A minibinder against a Hippea MIP18 family-like domain

The surface that this binder covered was made largely of loops, with prolines, cysteines and aromatic rings among them, and it ran out to the end of the target chain. The target was a MIP18 family-like domain-containing protein from Hippea, and the binder was a helical protein of 92 residues. All the structures and binding effects were computed, and none has been tested by experiment.

Target sequence: MITKDVILDKLKEIYEPCAPIIDIVRMGMIEDIEIEDNNVKVFLILTTPNCPAKFKMIKTVEGKLREMDGIGNVEVIVLDKKWSPDKLSEEDKRRLGFI

Starting binder: NDFEELIEEFVKLLGPEDKYIVDKYYRKERKLERKYEKALKEIREIYGGDENNPEYLEALEYERQMYEMRKEFIILFFKDIMEKRIKEKRSN

Predicted structure:
């Protein structure tokens, strides 16, 4: 059964290119997940607005989800929303060397 | 530029005990720059420095764009930290 929790667990295998020790779920880059008849839409926020790796990130997310048994269509939508450092815990900011 | 102005304002308002934040930013920026220079050297070795090879030129340009993005990411955090500290000072 394809659930949001199963999708999120799979996405935790993907890391942010600027912060390669923190996965994209923990980074707060997953805004929403919609599931309809095993078809999945993932709504993604990029940490920087002009990320040159945007299409690579989209392809990586699509590829990871398409590995799942029983998955239908997979669509990744990059939202026009600003990512904020407040999405990271103090512990993760410390791990990255910012505090 | 706006971030350099923020650093100047931060230093003026918050004194020496908070200056370590500025020092931390410059250390991270220098480390990023050294990694970038190393990456350029590795790309040059892979392609033999062939400036007539479009794959070589594309690899150099992609790496430069990634460097600028990573620098923007670092600035985002330190800008947030500095702005919050300035607001705290002005609120007290």
């Amino acid at each position: 059964m394809i659930t949001k929790d199963v999708i999120l667990d799979k996405l935790k295998e993907i890391y942010e290119p600027c912060a390669p020790i923190i996965d994209i779920v923990r980074m707060g880059m997953i805004e929403d997940i919609e599931i309809e008849d095993n078809n999945v839409k993932v709504f993604l926020i990029l940490t920087t607005p002009n990320c040159p790796a945007k299409f690579k990130m989209i392809k990586t997310v699509e590829g990871k989800l398409r590995e799942m048994d029983g998955i239908g269509n997979v669509e990744v939508i990059v939202l026009d929303k600003k990512w904020s450092p407040d999405k990271l815990s103090e512990e993760d900011k410390r791990r990255l060397g910012f505090i | 530029n706006d971030f350099e102005e923020l650093i100047e304002e931060f230093v003026k308002l918050l004194g020496p005990e908070d200056k370590y934040i500025v020092d931390k930013y410059y250390r991270k920026e220098r480390k990023l720059e050294r990694k970038y220079e190393k990456a350029l050297k590795e790309i040059r070795e892979i392609y033999g420095g062939d400036e007539n090879n479009p794959e070589y030129l594309e690899a150099l340009e992609y790496e430069r764009q990634m460097y600028e993005m990573r620098k923007e990411f670092i600035i985002l955090f330190f800008k947030d930290i500095m702005e919050k500290r300035i607001k705290e000072k002005r609120s007290n």

The binder's third helix lay across the target, with Phe73 against target Cys18, Ala19, Met27, Thr47, Trp83 and Phe98. From the second helix, binder Lys28 reached target Leu96 and Phe98. Each round edited the parent sequence, meaning the best design up to that point.

Round 1. Binder lysine 31 went to aspartate, and methionine 69 to serine. Lys31 had no steady target contact, while Met69 rested on target Cys18, Thr48, Cys51 and Pro52. The variant was predicted to bind more tightly than the parent sequence, and both edits were carried forward. Asp31 stayed clear of the target, Ser69 kept only Cys51, and binder Met66 gained Cys51. A smaller side chain may have let the helix settle, though neither edit was tried alone.

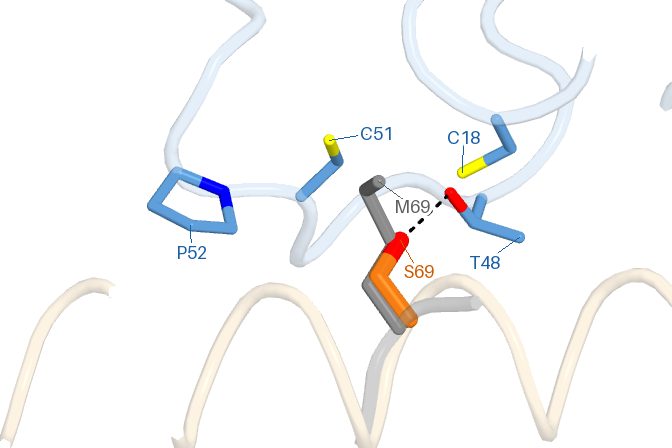
Methionine 69 to serine beside target Cys18, Thr48, Cys51 and Pro52, with the old side chain gray, the new one orange and target residues blue. Only one of the repeated predictions is pictured each time, with dashes for its possible hydrogen bonds; the description keeps to bonds found in a majority of the models.

Round 2. Binder arginine 70, which leaned on target Cys18, went to lysine. This was expected to leave affinity intact, and the parent sequence stood. Lys70 also met Cys18, suggesting that either long, basic side chain could serve.

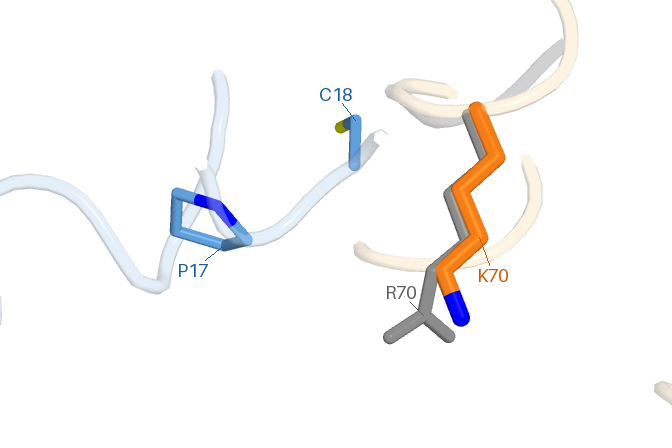
Arginine 70 to lysine, with target Pro17 and Cys18.

Round 3. Binder phenylalanine 77 went to tryptophan. The old ring sat among target Trp83, Pro85, Leu88, Lys93 and Phe98. The variant was predicted to be less able to bind and was dropped. Trp77 had the same neighbours, while binder Lys28 gained target Gly97 and Arg70 formed a hydrogen bond to the target's Pro17 backbone. The contacts did not explain the loss, but the larger ring may have fitted awkwardly.

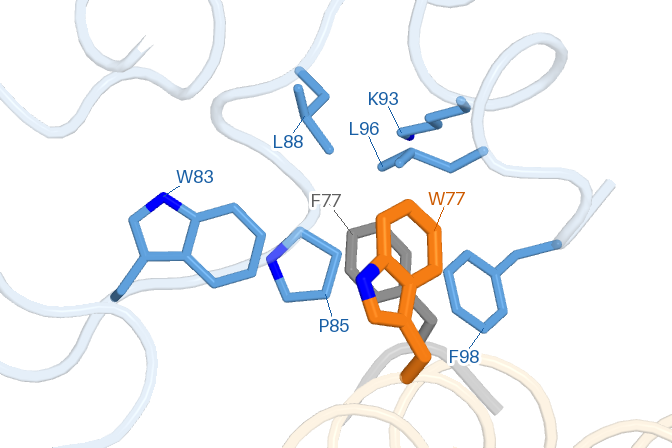
Phenylalanine 77 to tryptophan, among target Trp83, Pro85, Leu88, Lys93, Leu96 and Phe98.

Round 4. Binder lysine 24 went to arginine, and glutamine 65 to glycine. Lys24 had hydrogen-bonded to the backbone of target Ile99, and Gln65 had touched Pro52. Predicted binding came out tighter, and this became the parent sequence. Arg24 lay against target Phe98 and Ile99, Gly65 only grazed Pro52, and binder Arg70 bonded to the Pro17 backbone. Arginine's broad, flat tip may have suited that nonpolar chain end, though the credit belonged to the pair.

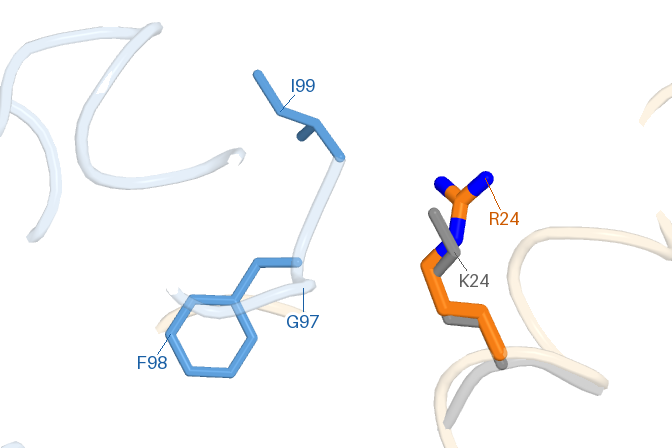
Lysine 24 to arginine, with target Gly97, Phe98 and Ile99.

Round 5. Binder methionine 66, nestled against target Pro17, Cys51, Pro52 and Ala53, went to glycine. This was expected to lower affinity sharply, and it was discarded. Gly66 made no steady contact, and binder Ser69 and Arg70 lost their links to Cys51 and Pro17. Removing the side chain probably left a gap, and a second glycine beside Gly65 may have weakened the helix.

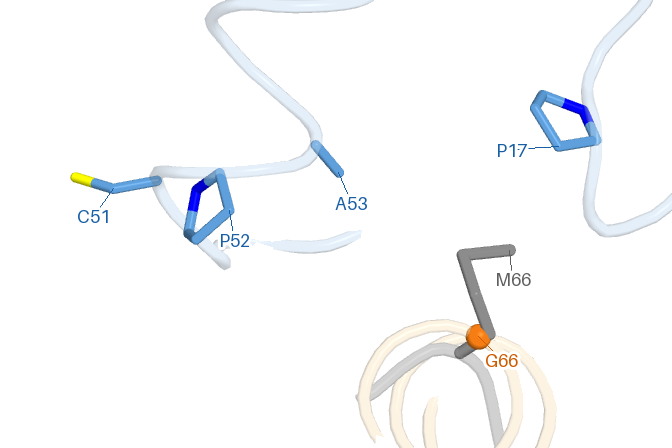
Methionine 66 to glycine, with target Pro17, Cys51, Pro52 and Ala53.

Round 6. Binder leucine 76, which touched target Trp83, went to methionine. The variant was predicted to be just as able to bind, so the parent sequence remained. Met76 reached Pro85 as well as Trp83, but the extra contact apparently counted for little.

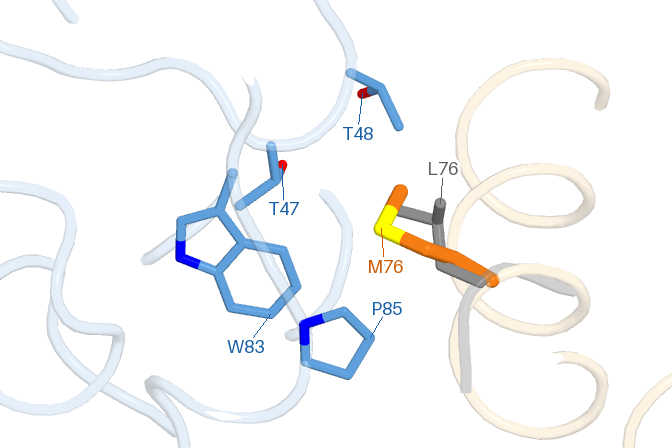
Leucine 76 to methionine, with target Thr47, Thr48, Trp83 and Pro85.

Round 7. Binder methionine 66 went to tyrosine, and aspartate 80 to asparagine. Met66 lay on target Pro17, Cys51, Pro52 and Ala53, and Asp80 sat near the similarly charged target Asp86. Modelled binding was far looser, and the pair was set aside. Tyr66 touched Pro17 and Cys18 and bonded to the Pro17 backbone, while Asn80 met Pro85. Binder Glu72 lost Thr48, and Phe73 lost Cys18. The rigid ring may have disturbed its neighbours, although the edits were not separated.

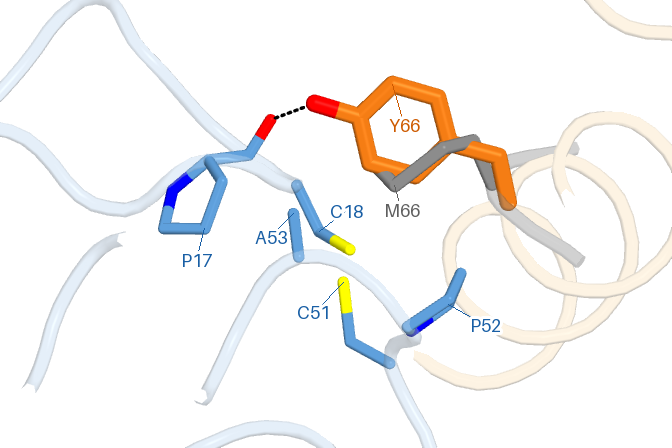
Methionine 66 to tyrosine, with target Pro17, Cys18, Cys51, Pro52 and Ala53.

Round 8. Binder phenylalanine 77, still among target Trp83, Pro85, Leu88, Lys93 and Phe98, went to methionine. This was expected to raise affinity, and it joined the parent sequence. Met77 kept all those partners. Binder Leu76 gained Pro85 and Ile81 gained Ile99, while Ile74 drew back from Phe98. Taken with the tryptophan result, this suggested a pocket better suited to a slim, flexible side chain than to a ring.

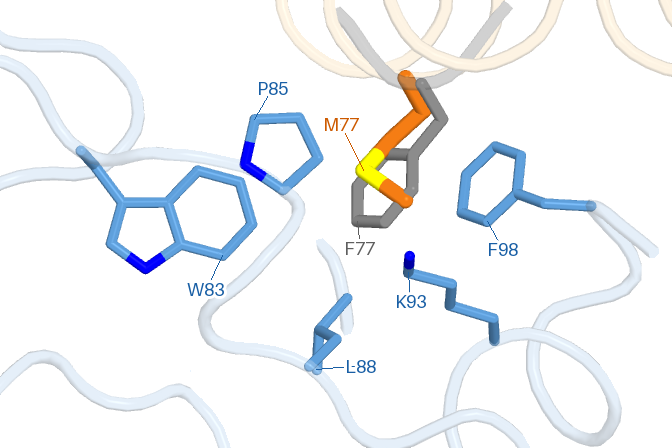
Phenylalanine 77 to methionine, among target Trp83, Pro85, Leu88, Lys93 and Phe98.

Round 9. Binder glutamate 61 went to alanine, and lysine 79 to glutamate. Neither had steadily touched the target. The variant was predicted to bind equally well, and the parent sequence was retained. The new residues also made no lasting contact, which probably explained the indifference.

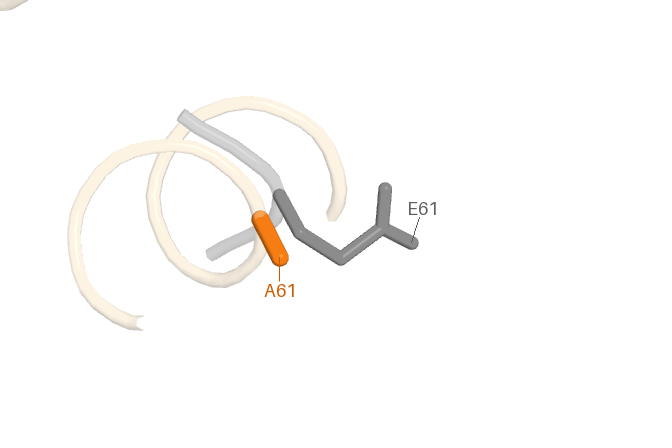
Glutamate 61 to alanine, with no target residue close enough to draw.

Round 10. Binder glutamate 33 and isoleucine 43, both off the interface in the second helix, each went to leucine. Predicted binding was indistinguishable from that of the parent sequence, which stayed. Neither leucine engaged the target, so there was presumably little to gain.

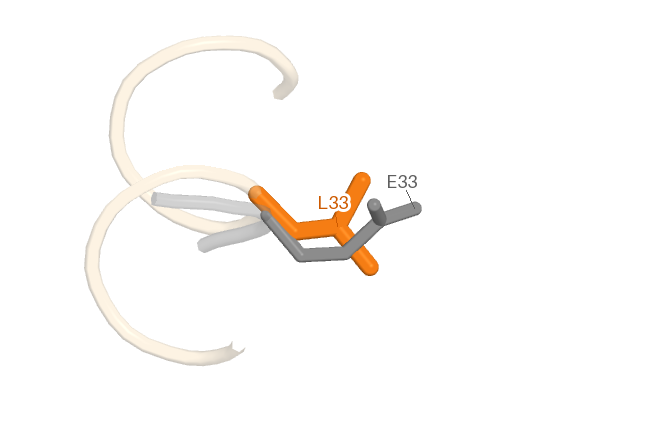
Glutamate 33 to leucine, with no target residue near enough to show.

Round 11. Binder arginine 70 went to lysine, and leucine 76 to isoleucine. Arg70 touched target Cys18 and bonded to the Pro17 backbone, while Leu76 covered Trp83 and Pro85. The edits were expected to preserve affinity and were not adopted. Ile76 kept both partners, and Lys70 kept Cys18 without the hydrogen bond, so that bond seemed dispensable.

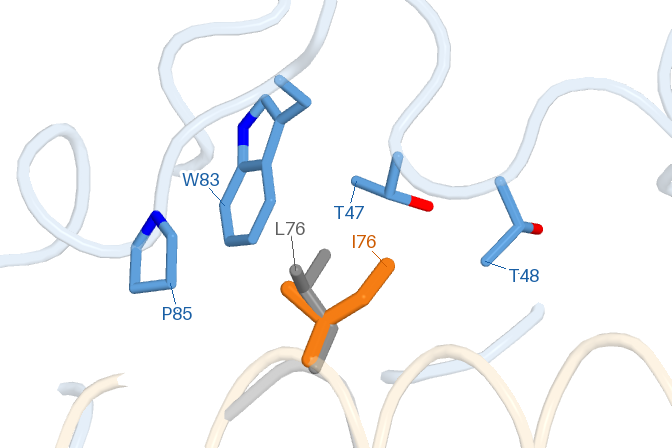
Leucine 76 to isoleucine, with target Thr47, Thr48, Trp83 and Pro85.

Round 12. Binder isoleucine 21, which had no steady target contact, went to valine. The variant was predicted to be just as able to bind, leaving the parent sequence in place. Val21 stayed off the interface too, where one carbon fewer probably mattered little.

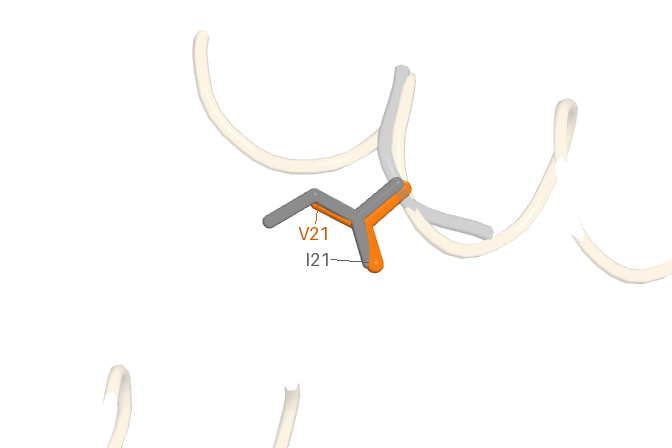
Isoleucine 21 to valine, with no target residue within drawing range.

Round 13. Binder tyrosine 62, resting on target Pro52, went to alanine. Computed binding was about the same, and the parent sequence held. Ala62 lost the contact, and binder Met66 came away from Cys51, Pro52 and Ala53. That so much could go without cost was unexplained, and it cautioned against attributing the value of Met66 to those contacts alone.

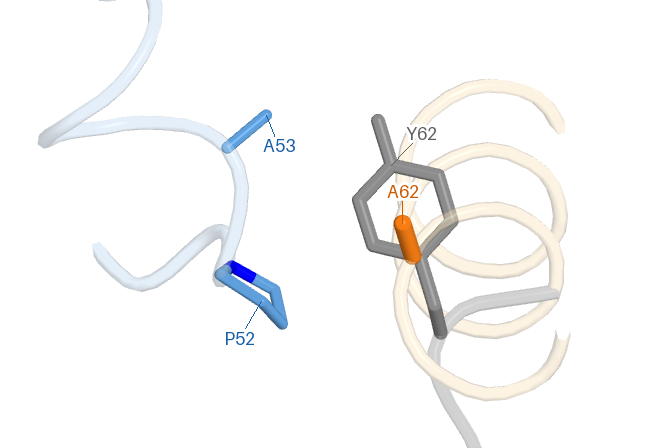
Tyrosine 62 to alanine, with target Pro52 and Ala53.

Round 14. Binder tyrosine 62 went to lysine, and aspartate 80 to proline. Tyr62 touched target Pro52, and Asp80 touched Pro85 near Asp86. The edits were expected to lower affinity and were dropped. Lys62 merely brushed Pro52, and Pro80 made no steady contact. Binder Ile81 lost Phe98, and Lys84 lost its salt bridge to Asp86. Since position 62 had tolerated alanine, a helix bent by proline was the likelier cause, though unproven.

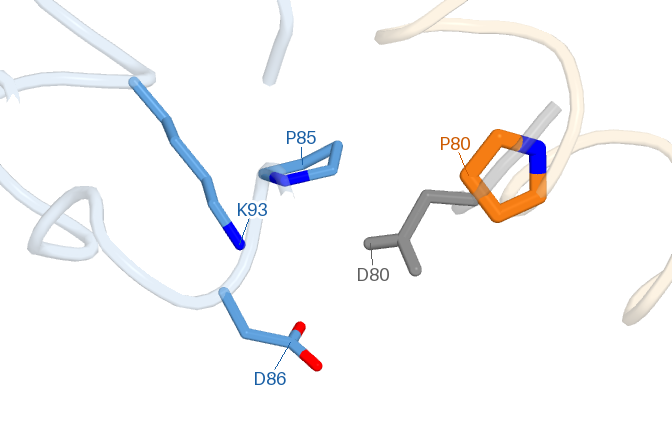
Aspartate 80 to proline, with target Pro85, Asp86 and Lys93.

Round 15. Binder arginine 24 went to glutamine, and isoleucine 74 to alanine. Arg24 lay on target Phe98 and Ile99, while Ile74 only skimmed Phe98. The variant was predicted to be less able to bind and was not kept. Gln24 lost its hold on the target, Ala74 remained marginal, and binder Ser69 lost a hydrogen bond to Thr48. Glutamine may have been too short, though trimming Ile74 could also have contributed.

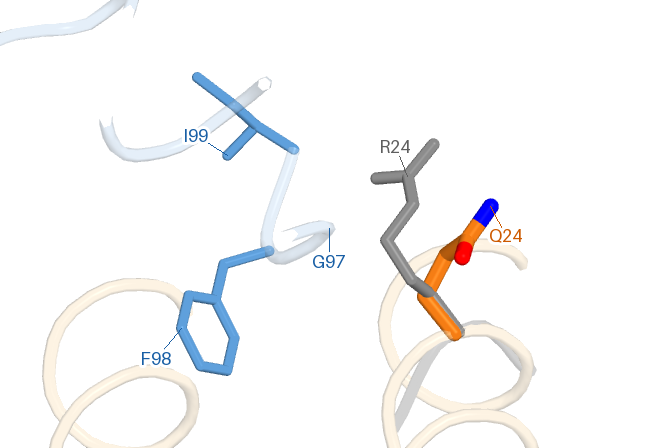
Arginine 24 to glutamine, with target Gly97, Phe98 and Ile99.

Round 16. Binder serine 69 went to aspartate, and phenylalanine 78 to arginine. Ser69 bonded to target Thr48 and touched Cys51, and Phe78 sat against Phe98. Predicted binding was far looser, and the pair was discarded. Asp69 kept the bond and pressed on Thr48, Cys51 and Pro52, while Arg78 touched Phe98 and bonded to the Gly97 and Phe98 backbone. Binder Arg24 traded its Phe98 contact for an Ile99 backbone bond, Met66 lost Cys51, and Arg70 lost Pro17. Shedding water from either new charge may have cost more than the added bonds repaid.

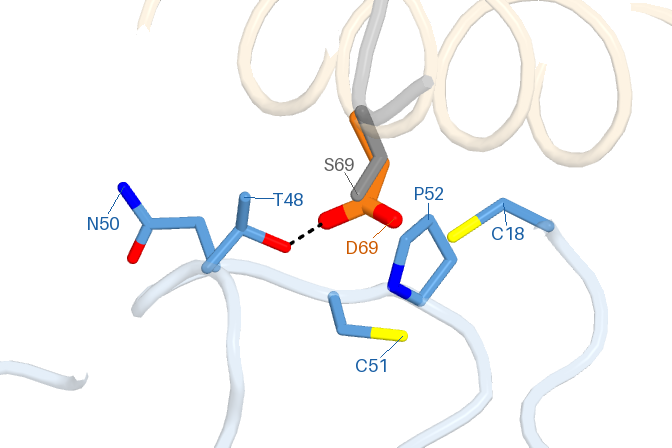
Serine 69 to aspartate, with target Cys18, Thr48, Asn50, Cys51 and Pro52.

The best design was the parent sequence from round 8, carrying Arg24, Asp31, Gly65, Ser69 and Met77. It was predicted to bind far better than the starting binder, with a confidently modelled interface.

Final binder: NDFEELIEEFVKLLGPEDKYIVDRYYRKERDLERKYEKALKEIREIYGGDENNPEYLEALEYERGMYESRKEFIILMFKDIMEKRIKEKRSN

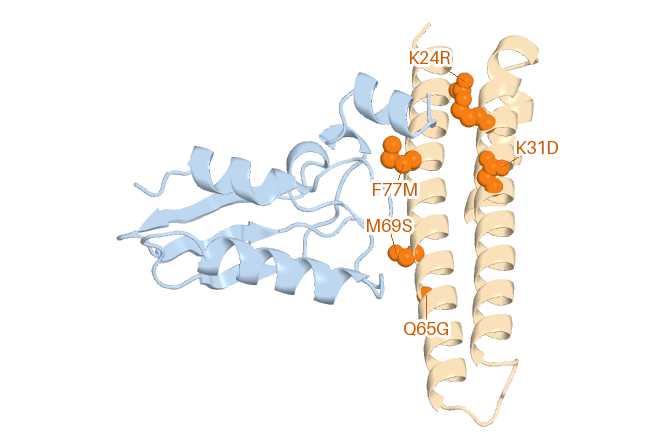
The final complex, with the target pale blue, the binder pale orange and the side chains that differ from the start as orange spheres.

The predictions favored a helix that met this target with well-fitted, mostly nonpolar side chains. The clearest preferences were methionine at binder position 77, in the pocket by target Trp83 and Phe98, and methionine at 66, beside target Cys51 and Pro52. A small, neutral serine at 69, a long arginine at 24 and phenylalanine at 78 were also favored, on the evidence of paired edits only. Binder Phe73 sat centrally, flanked more distantly by Lys28 and the Lys84 salt bridge, but none of these was varied. Position 70 accepted either arginine or lysine, and 76 accepted leucine, methionine or isoleucine.

The predictions argued against tryptophan at 77 and glycine at 66 and, less conclusively, against tyrosine at 66, proline at 80 and new charges at 69 and 78. Extra contacts or hydrogen bonds did not by themselves signal tighter predicted binding.